Q: The target is a bacterial Roadblock/LAMTOR2 domain-containing protein: MTDLNALLKLKGVFAAGTFSDDGKLTGYAGDLTEDAAAMAAAMCAANMHMARMQTDGFTAMSGESGWTPATGFSLAGPKFAVCVMGNTGVFARVGEASFNQIFKAMPAAK

The starting nanobody, numbered sequentially, is: DVQLVESGGGLVQAGGSLRVSCAASGRTSSTNQMGWFRQAPGKEREFVAAIIKGGGIKYYADSVKGRFTISRDSAKNTVYLQMNSLKPEDTAVYYCAASRVVYLGEGLPLADVNYWGQGTQVTVSS

This is the structural model for those sequences.
Amino acid sequence: MTDLNALLKLKGVFAAGTFSDDGKLTGYAGDLTEDAAAMAAAMCAANMHMARMQTDGFTAMSGESGWTPATGFSLAGPKFAVCVMGNTGVFARVGEASFNQIFKAMPAAK
Amino acid sequence: DVQLVESGGGLVQAGGSLRVSCAASGRTSSTNQMGWFRQAPGKEREFVAAIIKGGGIKYYADSVKGRFTISRDSAKNTVYLQMNSLKPEDTAVYYCAASRVVYLGEGLPLADVNYWGQGTQVTVSS
């Protein structure tokens, strides 16, 4: 079980959530309503499926095995971002957070 | 930065009813679950009931199901525990608890509580 309290302690992170492979919300924390968390879960799960197609394609194109299996993705606007690894996502303030630090810390929360 | 203040405790005869309240103040926007624990003398603090923000999902300990009802007034940031058919075994200090975390399909684990109230005494006499 992912430690959602630990994720909220990451610099710049204001919300976190977990979801099933088919996009069903399983947990959430922080400044995130249940309805918003459920919608994010569905969207992030769908995007993980698309990310797997991309990393399969990159593997075929490059011959490099380091693309698969897909481990995660991030999406960023000017102020806010979502970072997803496996079945866990966090929402962060771009000016306060580092994607590298988030992705390094997210496995420790599992 | 979240303060929880309980009220409504007191002395009541067995079979009676009592309602305790918990008012939350401060930075409450991320308090996604609130609930009640209780602690009798010489015993560990135990879960009683919890309610997820929005009020649709409620959890109860088996020992209080059918007798206790948790509810929420979101306009007042206040959670209530209505305790009916009280027994001497319900005698305890009742603590309000709040958490930033929700794990769906589970109640409120003690380890997930972020904020505690000071407690209110409920005494049930025979």

A: Every structure and binding outcome here is predicted, and none is measured.

Q: What do the binder mutations p.Ser29Asn and p.Leu104Ser do together? In CDR1, Ser29 hydrogen-bonds to target Asp31. In CDR3, Leu104 lies against target Leu25 and Thr26, pairing backbones with Thr26.

A: Predicted binding is reduced. Asn29 keeps the Asp31 bond, and Ser104 hydrogen-bonds to the backbones of Leu25 and Thr26 but no longer packs against Leu25. Losing that hydrophobic contact may be the cost, though this variant cannot separate the mutations.

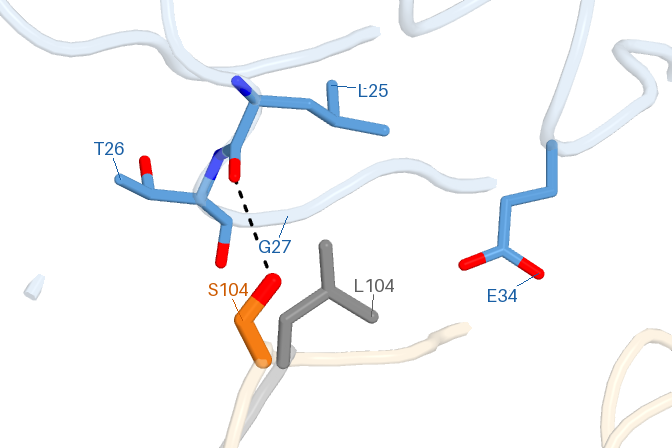
Binder p.Leu104Ser near target Leu25 and Thr26, with the old side chain gray, the new one orange and target residues blue. The close-ups each come from a single predicted structure, whose polar contacts are dashed; a bond that most other predictions lack is treated as absent in the text.

Q: How about p.Asn32Tyr with p.Ile52His? Binder Asn32 rests on target Tyr28 and hydrogen-bonds to the Gly30 backbone, while Ile52, in CDR2, grazes target Tyr28 and Glu34.

A: The variant scores far below the starting design. It cannot be placed reliably on the target. Either ring might crowd the area around Tyr28.

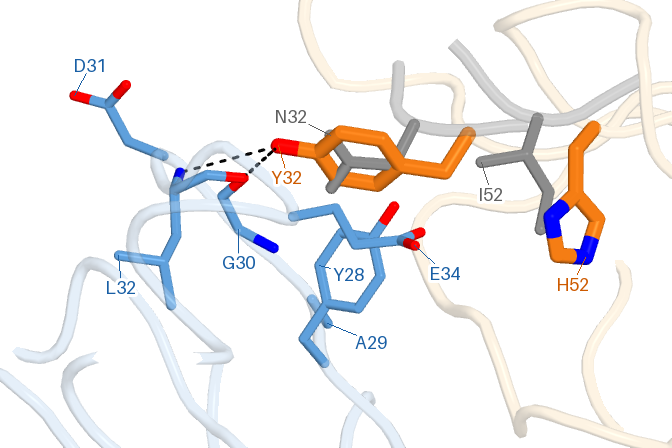
Binder p.Asn32Tyr and p.Ile52His near target Tyr28, Gly30 and Glu34.

Q: Binder Ser30 sits against the target loop at Gly30 and Asp31. What does p.Ser30Asp do?

A: The predicted effect is negative. Asp30 makes no lasting contact, and binder Ser29 trades its Asp31 hydrogen bond for packing. Target Asn5 also switches partners, from binder Asn114 to Arg100. Repulsion between the two aspartates is a plausible contributor.

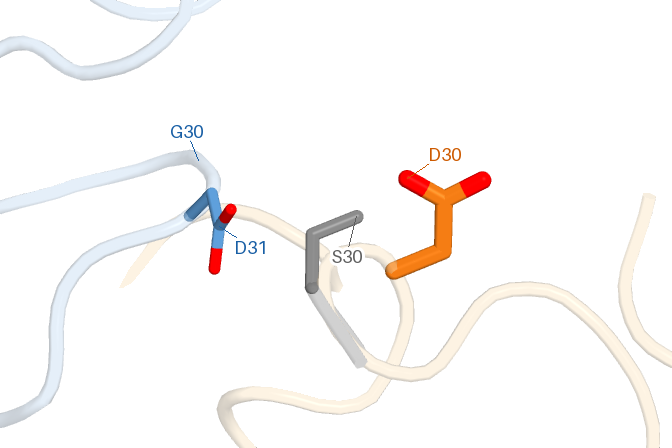
Binder p.Ser30Asp beside target Gly30 and Asp31.

Q: And p.Ser30Lys at that position, together with p.Asn114Ile? Asn114, in CDR3, hydrogen-bonds to Asn5 in a target helix.

A: The calculation strongly disfavors the pair. Lys30 touches Asp31 but not Gly30, Ile114 makes no stable contact, and binder Ser29 loses its Asp31 bond. Isoleucine's side chain cannot hydrogen-bond, and lysine may fit the loop poorly despite its complementary charge.

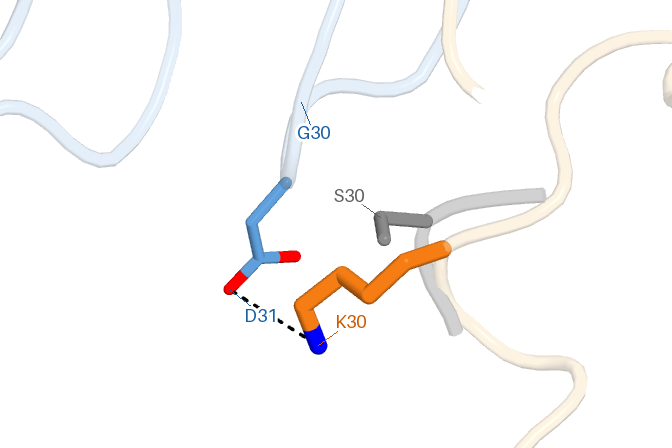
Binder p.Ser30Lys beside target Gly30 and Asp31.

Q: Binder Val102 pairs its backbone with Tyr28 in a target strand and packs against that residue. What happens with p.Val102Glu?

A: Predicted affinity is much lower, and no dependable binding arrangement emerges. Valine suits an extended strand and an aromatic neighbor, whereas glutamate probably brings an unwelcome negative charge near target Glu34.

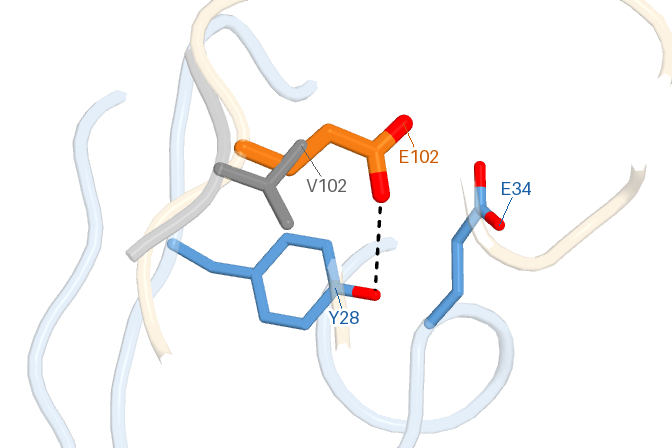
Binder p.Val102Glu near target Tyr28 and Glu34.

Q: Its neighbor Val101 nestles against target Leu4, Asn5 and Ala29. How does p.Val101Gln fare?

A: Predicted binding is greatly reduced, leaving the nanobody's position uncertain. This largely nonpolar spot between helix and strand likely suits compact valine better than a longer, polar side chain.

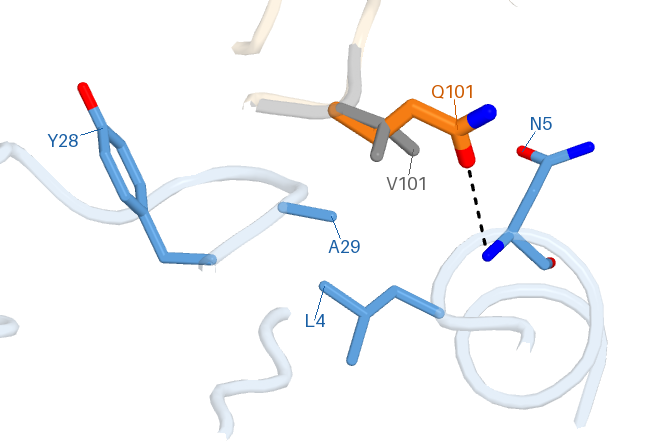
Binder p.Val101Gln near target Leu4, Asn5 and Ala29.

Q: What about p.Leu104Ile with p.Asp112Tyr? Binder Leu104 contacts target Leu25 and Thr26, and Asp112, also in CDR3, just brushes target Asn5.

A: This variant scores below the starting design. Ile104 retains the Thr26 contacts but misses Leu25. Binder Tyr112 and Glu106 now lie against target Met1, while Ser30 loses Asp31. Leucine's shape may matter for reaching Leu25, although the tyrosine could also be responsible.

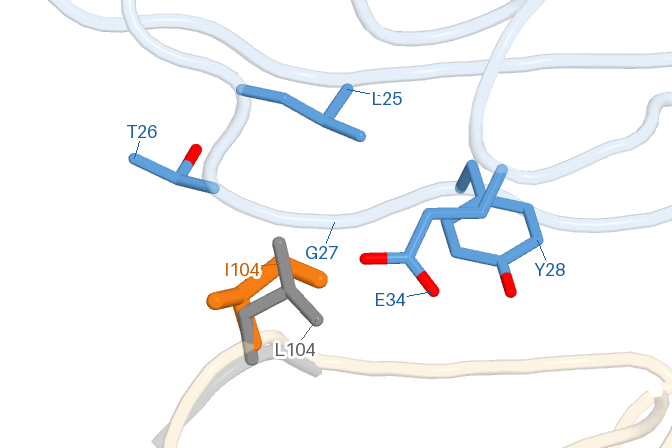
Binder p.Leu104Ile near target Leu25 and Thr26.

Q: Binder Tyr103 lies against target Met1 and Leu4 and hydrogen-bonds to the Thr2 and Leu4 backbones. What if p.Tyr103Thr accompanies p.Asn114Phe, at the binder residue bonded to Asn5?

A: The predicted effect is strongly negative. Thr103 only skims target Thr26 and Gly27, Phe114 finds no consistent partner, and binder Ser29 and Ser30 lose contacts with Asp31. Threonine seems too short to reach the target's N-terminus, but the lost Asn5 bond may count too.

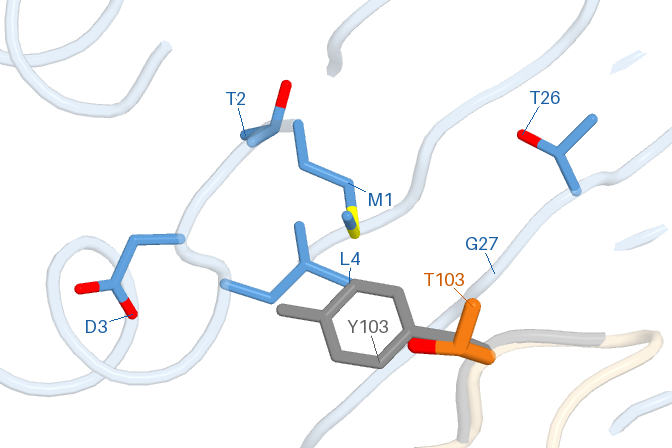
Binder p.Tyr103Thr near target Met1, Thr2, Leu4, Thr26 and Gly27.

Q: What does p.Ser29Asn do alone, given that serine's hydrogen bond to target Asp31?

A: Predicted binding is essentially unchanged, so the starting design stays. Asn29 hardly reaches Asp31, and binder Ser30 loses its contact there. The Ser29 bond therefore looks dispensable, which points to p.Leu104Ser as the likelier cause of the earlier pair's decline.

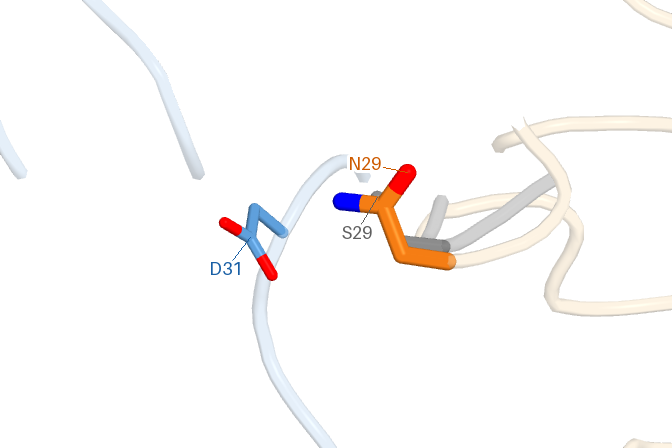
Binder p.Ser29Asn beside target Asp31.

Q: Binder Gly55, in CDR2, has no regular contact with the target. What comes of p.Gly55Ser?

A: Predicted binding is improved, and this becomes the best design so far. The Ser55 backbone hydrogen-bonds to target Glu34. Serine is less flexible than glycine, so it may help hold the loop in a suitable shape.

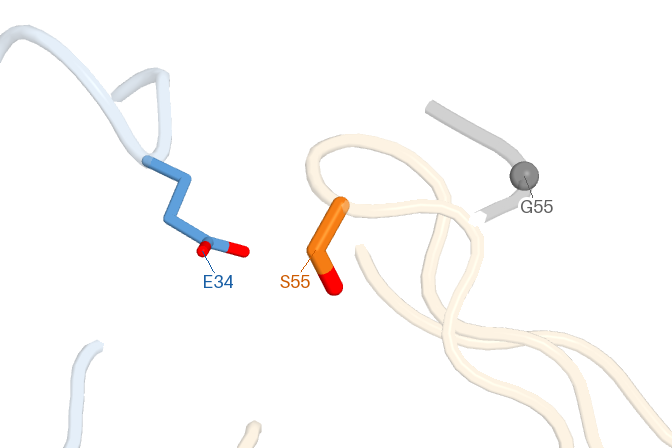
Binder p.Gly55Ser near target Glu34, with the old binder laid onto the new pose.

Q: On that design, what does p.Glu106Gln do? This CDR3 glutamate only grazes target Met1.

A: Predicted affinity is about the same, and the mutation is not kept. Gln106 settles against Met1, but neither that contact nor removing the charge seems to matter much.

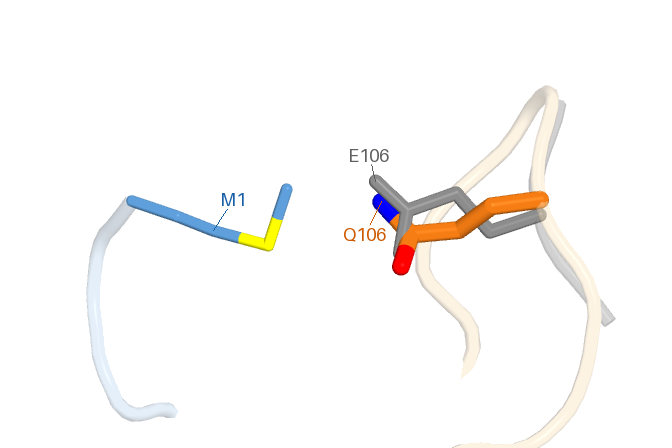
Binder p.Glu106Gln beside target Met1.

Q: How about p.Gly54Ser with p.Ile57Thr, both in CDR2? Gly54 lightly touches target Tyr28 and Glu34, and Ile57 has no persistent contact.

A: The calculation favors the pair, and both join Ser55 in the best design so far. Ser54 rests against Glu34 and hydrogen-bonds to its backbone, while Thr57 stays clear of the target. The added hydroxyl offers a likely explanation, but neither mutation is assessed alone.

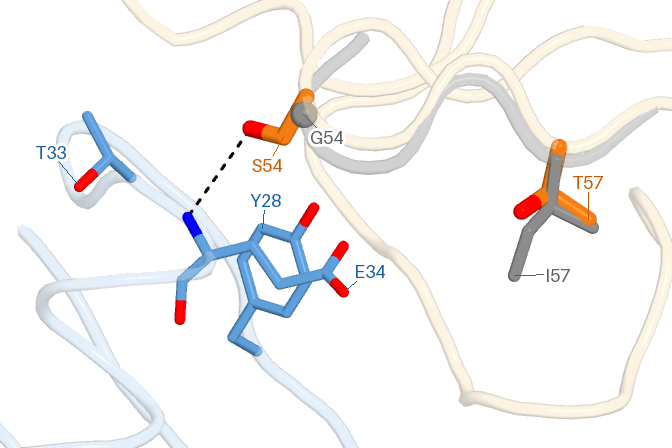
Binder p.Gly54Ser and p.Ile57Thr near target Tyr28, Thr33 and Glu34.

Q: What happens with p.Asn32Ser, where the binder's asparagine contacts target Tyr28 and bonds to the Gly30 backbone?

A: It scores far below the best design so far. Ser32 makes only glancing contact with either residue. Binder Ser30 also loses its packing with Asp31, as does Ser54 with Glu34. Asparagine's length and amide apparently fit this spot, helping to seat both loops.

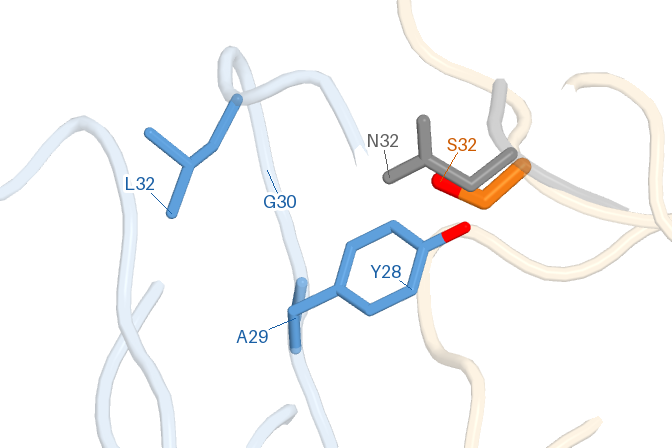
Binder p.Asn32Ser near target Tyr28 and Gly30.

Q: And p.Tyr103Arg, replacing the binder tyrosine that meets target Met1, Thr2 and Leu4?

A: Predicted affinity is higher, making this the best design so far. Arg103 keeps the Met1 and Leu4 packing and the Thr2 backbone bond, though not the bond to Leu4. Elsewhere, binder Ser54 swaps its Glu34 packing for hydrogen bonds to Tyr28 and Glu34, and Val101 loses Asn5. Arginine's long chain can apparently stand in for the ring, but its own contacts do not explain the gain.

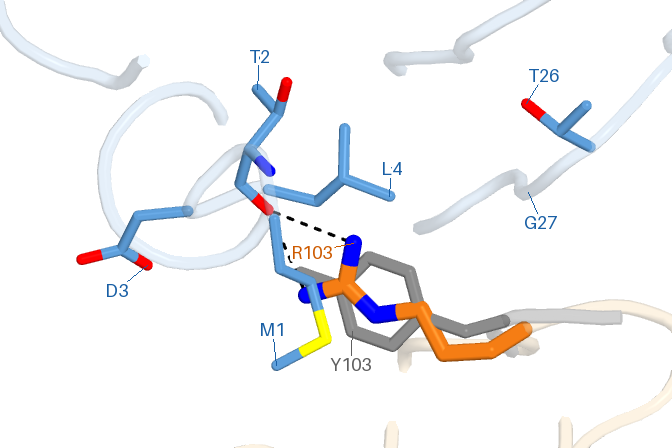
Binder p.Tyr103Arg near target Met1, Thr2 and Leu4.

Q: What about p.Ser30His with p.Asn32Val? Binder Ser30 now hydrogen-bonds to target Asp31 as well as touching Gly30, and Asn32 still engages Tyr28 and Gly30.

A: Predicted binding is sharply reduced. His30 has no stable contact, Val32 scarcely meets Gly30, and binder Ser54 loses its Glu34 bond. Histidine may be too bulky and valine lacks the amide, so either could be responsible.

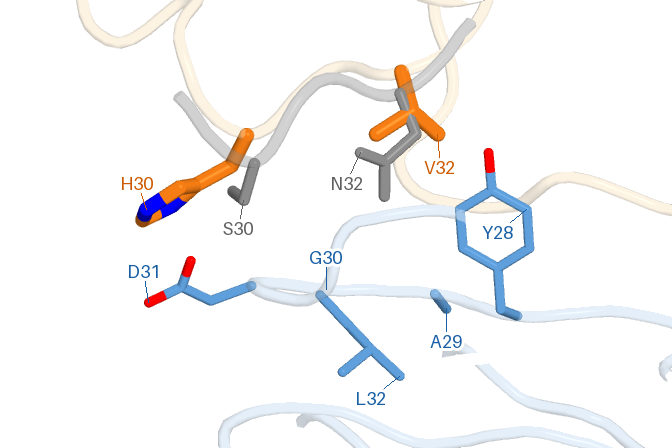
Binder p.Ser30His and p.Asn32Val near target Tyr28, Gly30 and Asp31.

Q: What does p.Val102Asp do to the binder valine paired with target Tyr28?

A: It is heavily disfavored by the calculation. Asp102 keeps the pairing and packing and adds a hydrogen bond to Tyr28, but sits close to the like charge of target Glu34. Binder Leu104 gains contact with Glu34 and loses its Thr26 backbone bond, while Ser54 loses its Tyr28 bond. As with glutamate, repulsion is a likely cause.

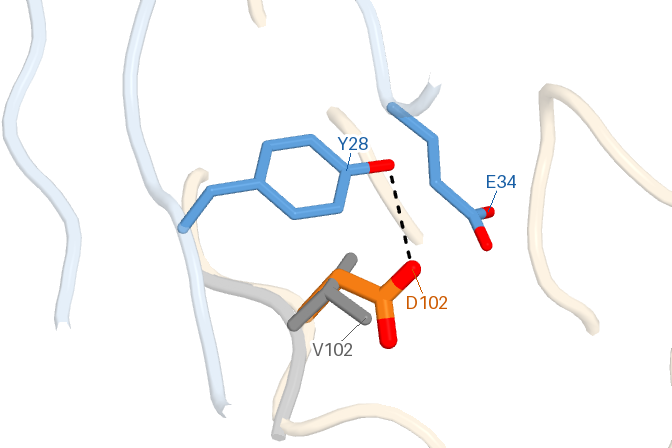
Binder p.Val102Asp near target Tyr28 and Glu34.

Q: Which design is best overall?

A: The one carrying p.Gly54Ser, p.Gly55Ser, p.Ile57Thr and p.Tyr103Arg, whose predicted binding is greatly improved over the start, with a confidently modelled interface: DVQLVESGGGLVQAGGSLRVSCAASGRTSSTNQMGWFRQAPGKEREFVAAIIKSSGTKYYADSVKGRFTISRDSAKNTVYLQMNSLKPEDTAVYYCAASRVVRLGEGLPLADVNYWGQGTQVTVSS

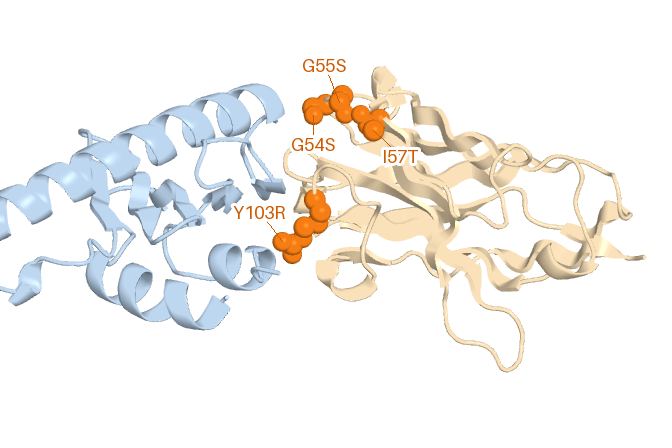
The final complex, with the target pale blue, the binder pale orange and side chains that differ from the start as orange spheres.

Q: What does this target want from a binder?

A: The predictions favor a CDR3 whose Arg100, Val102 and Leu104 pair backbones with target Gly30, Tyr28 and Thr26. They prefer compact, nonpolar side chains at binder positions 101 and 102, a long one such as arginine at 103 reaching target Met1 and Leu4, and probably leucine at 104 against Leu25.

Around that core, they favor polar side chains of modest size: binder Ser30 at target Asp31, Asn32 at Tyr28 and Gly30, Ser54 at Tyr28 and Glu34 with Ser55 beside it, and probably Asn114 at Asn5. They disfavor acidic residues at binder positions 30 and 102, glutamine at 101, and shortening Asn32 to serine.